Side-chain replacements in a minibinder against an HTH hxlR-type domain-containing protein

Target sequence: MQTDVNKERICPVAKTLSLIGGKWKGLLIYRLIDGKKRFNELQRMNPRISHRSLTLQLRELEASGLIKRTVYPVIPPKVEYELTELGQSMKPIIIAMYQWGRDYQDKESEGTASAKQTR

Starting binder sequence: SHLENAYKYLLRFLKILDKKVDAFLAGESDLTKDELKEQLDSITDLFYEQEVDYMDVVEDAKENGESDEAKEIKKLHSQISAKIEEIEKKLQ

Here is the predicted structure of the unmutated complex.
């Protein structure tokens, strides 16, 4: 009985951040929203990520059930990553982050250029 | 275990990949430059994807002693890296 009180749930927002937070995971999910990508495609879309970091991020996202890795038995072999059903369920969150970020960036530009402008 | 699987898969995979890179370097095909770049991209997708397993082997060897398998894995990884760099220079 006593041990049950030591297994409290964390805040659901903190749980979400544990799955997609940090520098790369949310961005990788964003890059996969519109379809399958190869390892080098993801790296080129995010050129500051190292090969080791990209591999680690993809493995952690796969372990979380948000993406899956598919090996196609063709010559030469082809490996693709894509969102799972669970990963696709993140889409409204990722799109909201994108829209908020874009609107914030637009307001920053307007603030620097808007002196003396009416309306 | 993950580490035991890493040693087995990585050694076998790198031997196969080394042969594929050697065949690519032999240049016995009528492929266009774009087709050659696609084949290189396929090879490097697979090779770079192994960096976490490779680093696990390197770290294990550092902590627990370097087996003959670890020595061979390091040699193949270095050889494949050098061959990929050579191919990239030829396709520039």

All structures and binding effects described here were computed, and none was measured.

1. Glu38Arg, in the binder's second helix, underperformed the starting design in silico. The glutamate had formed a salt bridge with Arg38 in a target loop, whereas the variant could not be placed on the target with confidence. Turning an attractive charge pair into a repulsive one was the likely cause. The starting design remained the incumbent, the best so far.

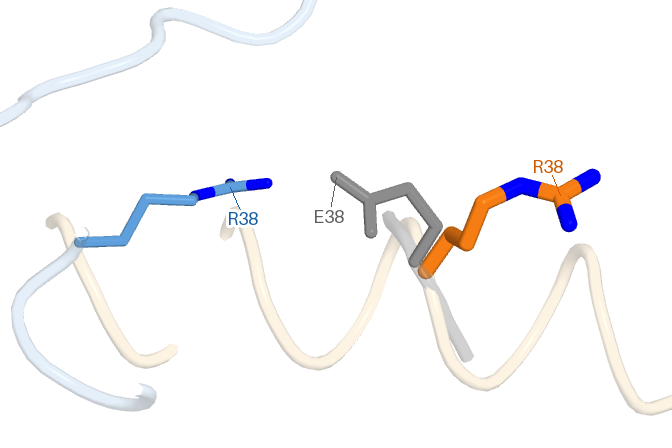
Glu38Arg overlaid on the earlier pose beside target Arg38, with the old side chain gray, the new one orange and the target blue. Dashes in these pictures mark polar contacts in a single prediction; a bond that most other predictions lack is treated as absent in the text.

2. Tyr48Ala, Glu49Gly and Glu59Asp together brought a large predicted loss and were discarded. On the second helix, Tyr48 had rested against target Phe39 and His51, and Glu59 had paired with target Arg52. Glu49 had touched target Phe39, formed a salt bridge with Arg69 and hydrogen-bonded to Tyr81. No reliable pose emerged. Lost side-chain contacts and glycine's tendency to loosen helices could both have contributed.

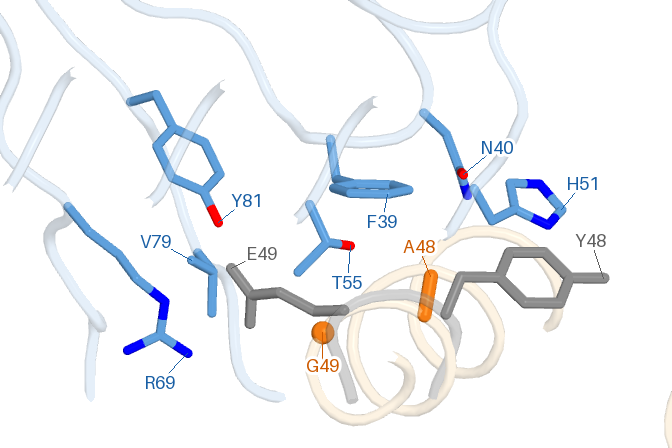
Glu49Gly and Tyr48Ala overlaid on the earlier pose near target Phe39, His51, Arg69 and Tyr81.

3. Asp45Thr with Tyr48Asp was predicted to diminish binding sharply, and neither was kept. Asp45, also in the second helix, had formed a salt bridge with target Arg38, lain against Phe39 and hydrogen-bonded to both the backbone and side chain of Asn40. The variant's placement was uncertain. Threonine lacks the charge for that network and aspartate lacks tyrosine's ring, but their effects could not be separated.

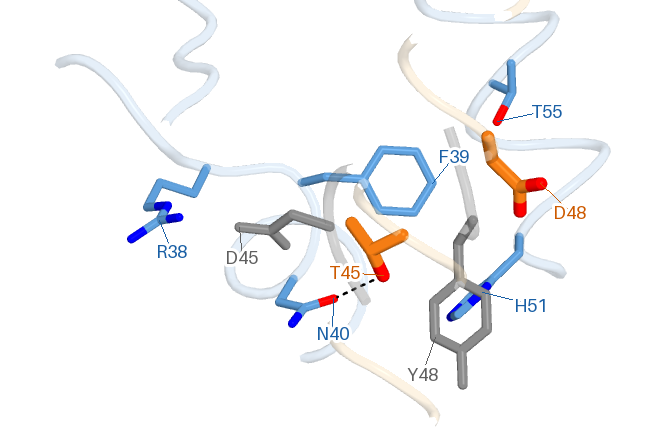
Asp45Thr and Tyr48Asp with target Arg38, Phe39, Asn40 and His51.

4. Glu49Asp was predicted to be deleterious and was dropped. The charge was preserved, yet no dependable pose was found. A side chain one methylene shorter probably struggled to reach both Arg69 and Tyr81 on the target's strands.

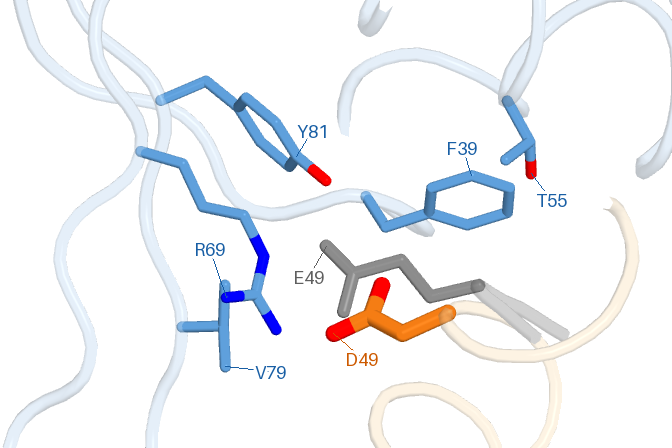
Glu49Asp overlaid on the earlier pose near target Phe39, Arg69 and Tyr81.

5. Asp45Arg greatly underperformed in silico, leaving the incumbent in place. The complex could no longer be modelled confidently. A long cation presumably suited neither the charge of target Arg38 nor the site where the compact aspartate had accepted hydrogen bonds from Asn40.

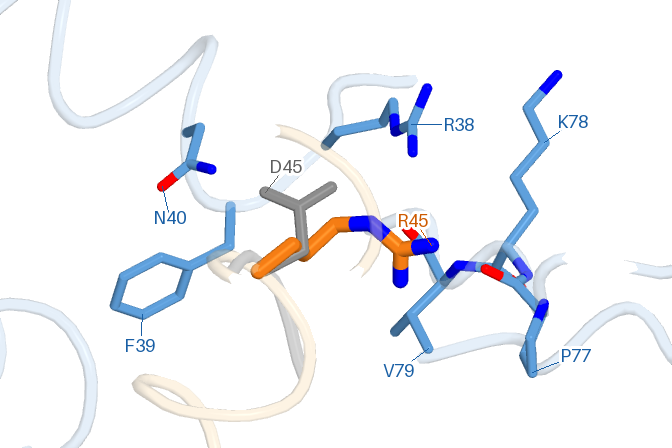
Asp45Arg overlaid on the earlier pose near target Arg38, Phe39 and Asn40.

6. A large predicted loss followed Ser42Leu, Glu51Met and Glu59Gln, all in the second helix, and the set was rejected. Ser42 had touched target Pro76 and hydrogen-bonded to the backbone of Pro77, while both glutamates had met target Arg52. The variant had no trustworthy pose. It gave up a hydroxyl and acidic groups at once, so no single replacement could be blamed.

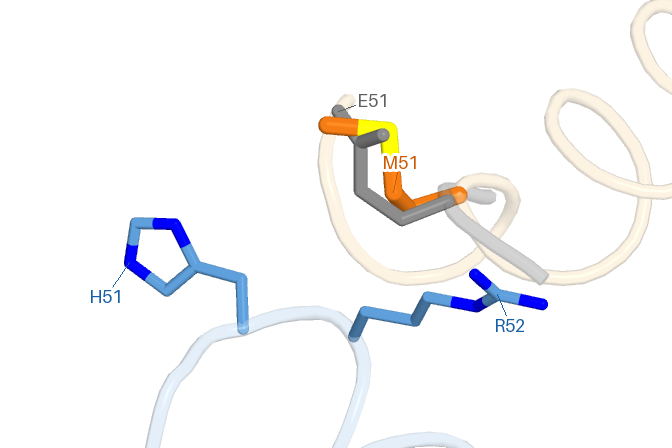
Glu51Met overlaid on the earlier pose beside target His51 and Arg52.

7. Tyr48Lys with Asp53Gln was predicted to be about neutral and was not adopted. The binder took a different pose, in which Lys48 still touched target His51 but no longer Phe39. Gln53, in the second helix, exchanged the aspartate's salt bridge with target Arg59 for a hydrogen bond to Arg69 and packing against Val71 and Val79. The new contacts may have offset the lost ones.

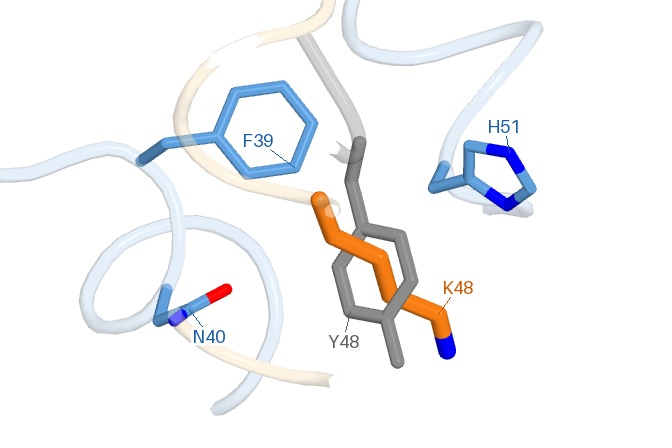
Tyr48Lys with target Phe39, Asn40 and His51.

8. Ser42Asn outperformed the incumbent in silico and took its place. In place of serine's bond to the target Pro77 backbone, asparagine hydrogen-bonded to Arg38 and the Pro76 backbone, and it lay against Pro76, Pro77 and Lys78. Binder Gln39 and Ile43 also came into contact with target Pro76. The amide, longer than a hydroxyl and able both to donate and to accept hydrogen bonds, appeared well suited to bridging the two target loops.

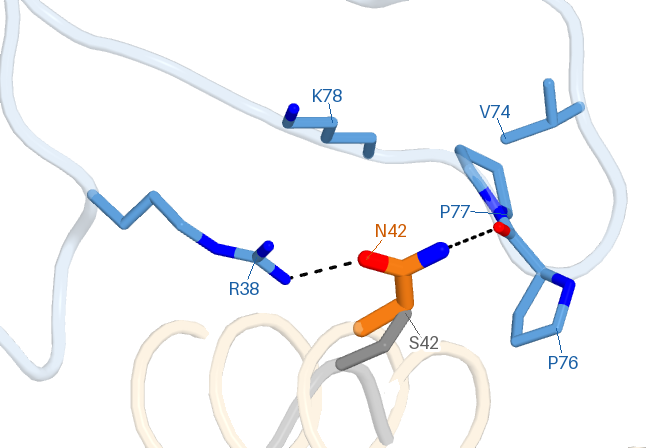
Ser42Asn with target Arg38, Pro76, Pro77 and Lys78.

9. Lys20Trp, in the first helix, gave a large predicted gain and was carried forward. The lysine had only grazed target Ile75, but tryptophan settled against Pro76 and Pro77. Proline rings pack well on aromatic faces, and the broad indole probably covered loop surface that a flexible, charged chain had left exposed.

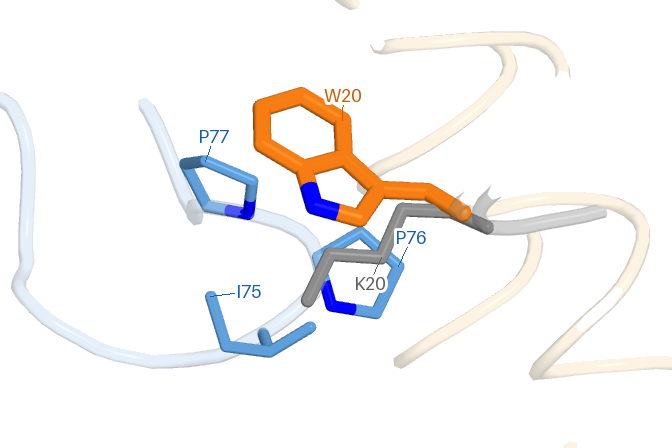
Lys20Trp near target Ile75, Pro76 and Pro77, with the old binder overlaid on the new pose.

10. Leu46Phe with Glu59Trp was expected to hurt considerably and was set aside. Phe46, in the second helix, kept leucine's contact with target Pro77 and added Val79. Trp59 found no lasting partner, although the glutamate had by then only brushed target Arg52. The backbone of binder Glu49 also lost a hydrogen bond to target Thr55. The extra bulk may have shifted the helix, but these contacts did not fully explain so large a loss.

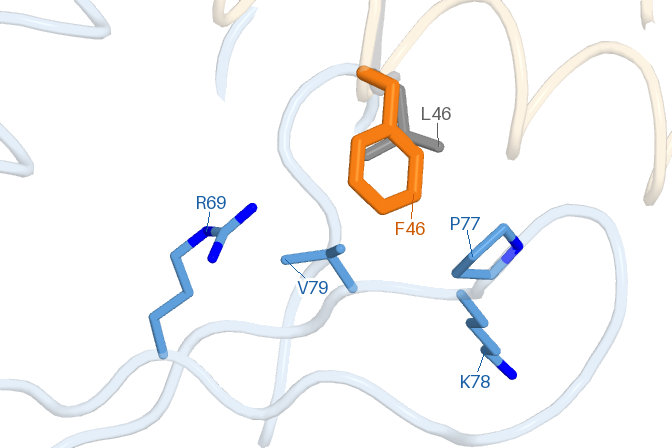
Leu46Phe with target Pro77 and Val79.

11. Trp20Tyr, Glu38Gln and Gln39His produced a predicted loss, so the incumbent stood. Tyr20 still covered the target's prolines and also touched Ile75, and His39 met target Pro76 as glutamine had. The clearest change was at binder position 38, where salt bridges with target Arg38 and Lys78 faded to marginal contact. That agreed with step 1 in favoring an acid there, though the smaller ring at position 20 may also have mattered.

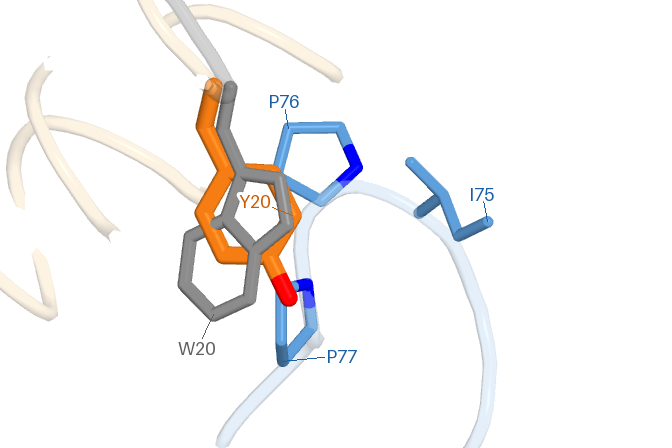
Trp20Tyr with target Ile75, Pro76 and Pro77.

12. Asn42Ala was predicted to diminish binding and was not retained. Alanine touched only target Pro76, and the hydrogen bonds to Arg38 and the loop backbone disappeared. Binder Glu38 also lost its salt bridge with target Lys78, suggesting that asparagine had supported neighboring contacts as well as making its own.

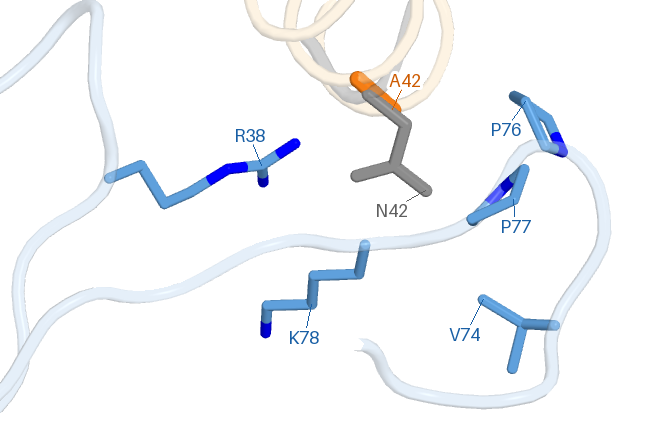
Asn42Ala with target Arg38, Pro76, Pro77 and Lys78.

13. Asp41Leu, Asp45Thr and Glu49Gly were predicted to be strongly deleterious together and were abandoned. No credible pose was obtained. Asp41, in the second helix, had been only skimming target Arg38 and Asn40, whereas Asp45 and Glu49 had each held a salt bridge and hydrogen bonds. Losing those networks was the likelier cause, though it was not tested apart from the leucine.

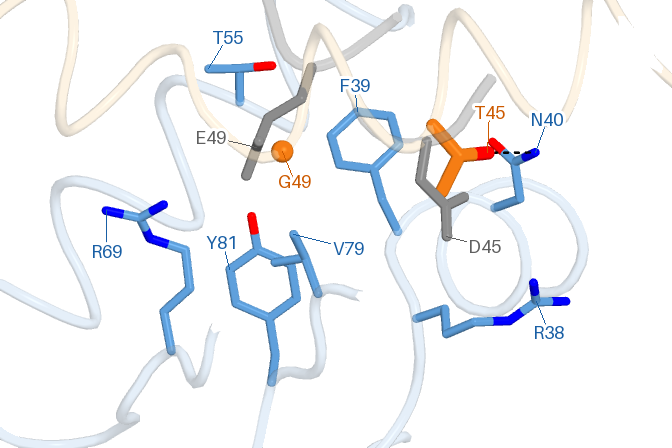
Asp45Thr and Glu49Gly with target Arg38, Asn40, Arg69 and Tyr81.

14. Phe13Leu with Asp41Glu was predicted to boost binding, and this variant became the incumbent. Position 13, in the first helix, made no persistent target contact with either side chain. Glu41 lay against target Arg38 and Asn40 and restored a salt bridge with Arg44 that Asp41 had made in the starting design. Binder Glu51 also gained contact with target His51. Glutamate's longer reach was a plausible explanation, but an internal effect of Leu13 could not be excluded.

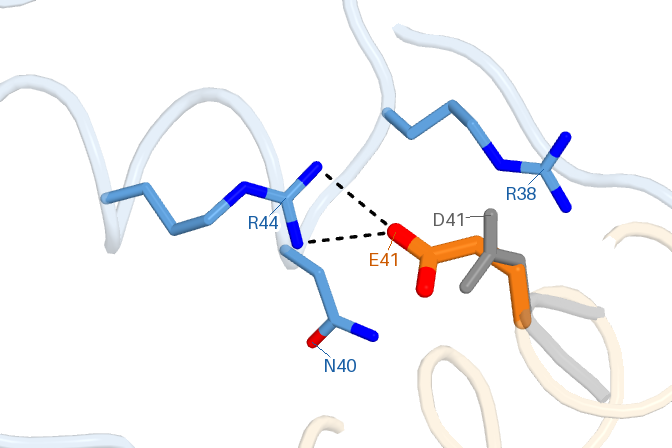
Asp41Glu with target Arg38, Asn40 and Arg44.

15. Leu3Met, Asp18Leu and Val52Ala yielded a predicted gain, and all were carried forward. Positions 3 and 18, in the first helix, stayed clear of the target, and Ala52 touched target Arg52, Thr55 and Leu56 just as valine had. The contacts therefore did not explain the gain. Alanine and leucine favor helices more than the residues they replaced, which may have steadied the binder.

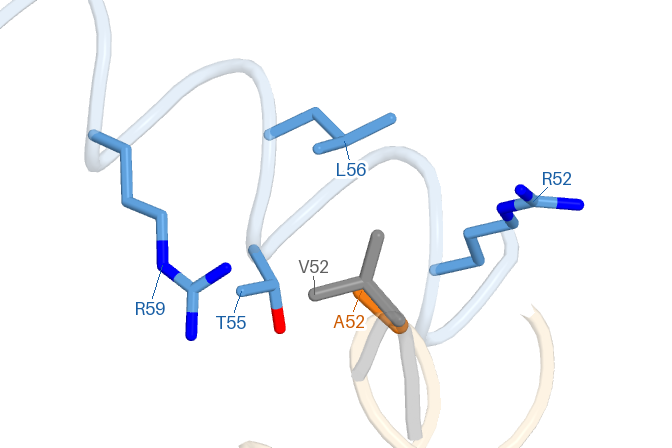
Val52Ala with target Arg52, Thr55 and Leu56.

16. Asn42Leu with Tyr48Lys fell far below the incumbent in silico and was rejected. The variant had no well-defined pose. Leucine could not reproduce asparagine's hydrogen bonds, and lysine removed the ring lying on target Phe39 and His51. Leu42 had also featured in the large loss of step 6, while Lys48 had been tolerated in step 7. Suspicion thus fell more on leucine, although neither was tried alone.

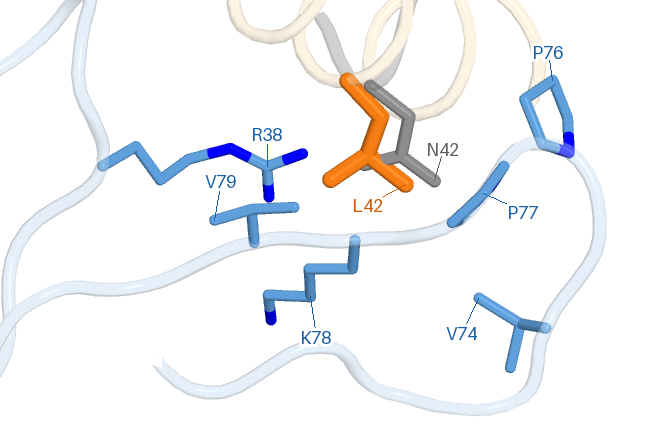
Asn42Leu overlaid on the earlier pose near target Arg38, Pro76, Pro77 and Lys78.

17. Glu49Ala alone caused a large predicted loss and was discarded. Alanine kept the contact with target Phe39 and the backbone hydrogen bond to Thr55, but gave up the salt bridge with Arg69 and the hydrogen bond to Tyr81. The carboxylate therefore seemed to supply much of this position's value.

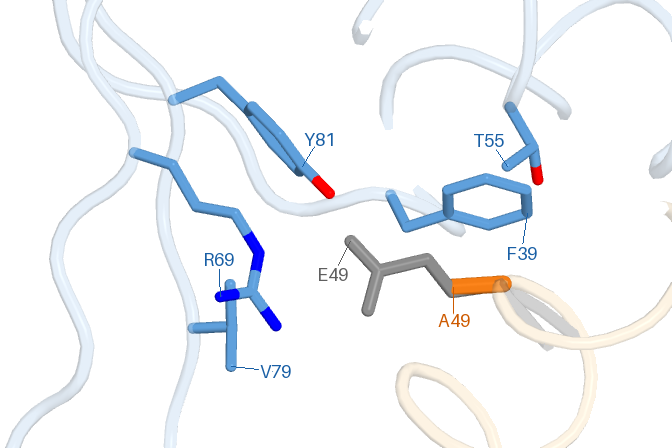
Glu49Ala with target Phe39, Thr55, Arg69 and Tyr81.

18. Glu49Asp, now tried on the later incumbent, was again expected to hurt and was not kept. This time a pose was obtained, in which aspartate retained the contacts with target Phe39, Thr55 and Arg69 but missed Tyr81. The penalty was smaller than alanine's, suggesting that charge preserved part of the interaction and that glutamate's length was needed for the rest.

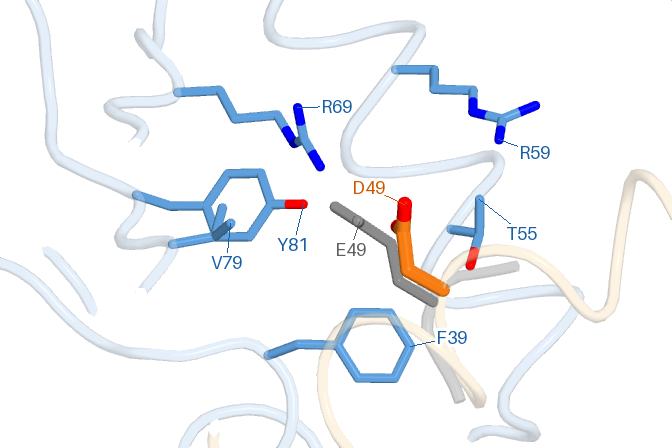
Glu49Asp with target Phe39, Thr55, Arg69 and Tyr81.

The best design overall came from step 15 and carried Leu3Met, Phe13Leu, Asp18Leu, Lys20Trp, Asp41Glu, Ser42Asn and Val52Ala. It far outperformed the starting design in silico, and its interface was modelled with confidence.

Final binder sequence: SHMENAYKYLLRLLKILLKWVDAFLAGESDLTKDELKEQLENITDLFYEQEADYMDVVEDAKENGESDEAKEIKKLHSQISAKIEEIEKKLQ

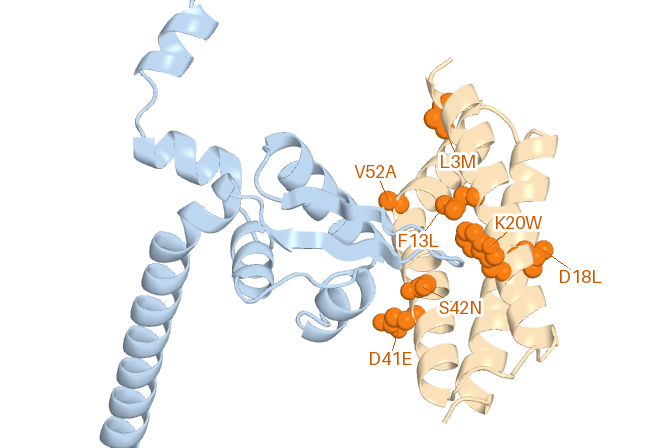
The final complex, with the target pale blue, the binder pale orange and side chains that differ from the start shown as orange spheres.

Against this target, the predictions favored an acidic helix facing an arginine-rich surface, together with an aromatic cover for the proline loop. Single replacements gave the firmest support to five binder positions. Trp20 offered a broad ring to target Pro76 and Pro77, and Asn42 linked that loop to target Arg38 through its amide. Glu38 and Asp45 supplied negative charge to target Arg38, with Glu38 also reaching Lys78 and Asp45 bonding to Asn40. Glu49 had both the charge and the length to engage target Arg69 and Tyr81.

Less certain, because they were changed only in combination, were Glu41 against target Arg44, Leu46 against Pro77, Tyr48 against Phe39 and His51, and a small side chain at binder position 52. The predictions disfavored arginine at binder positions 38 and 45, a shortened or uncharged side chain at 49, and alanine or probably leucine at 42. Added bulk at 46 and 59 together also fared poorly, so the modelled benefit of a large ring was specific to position 20.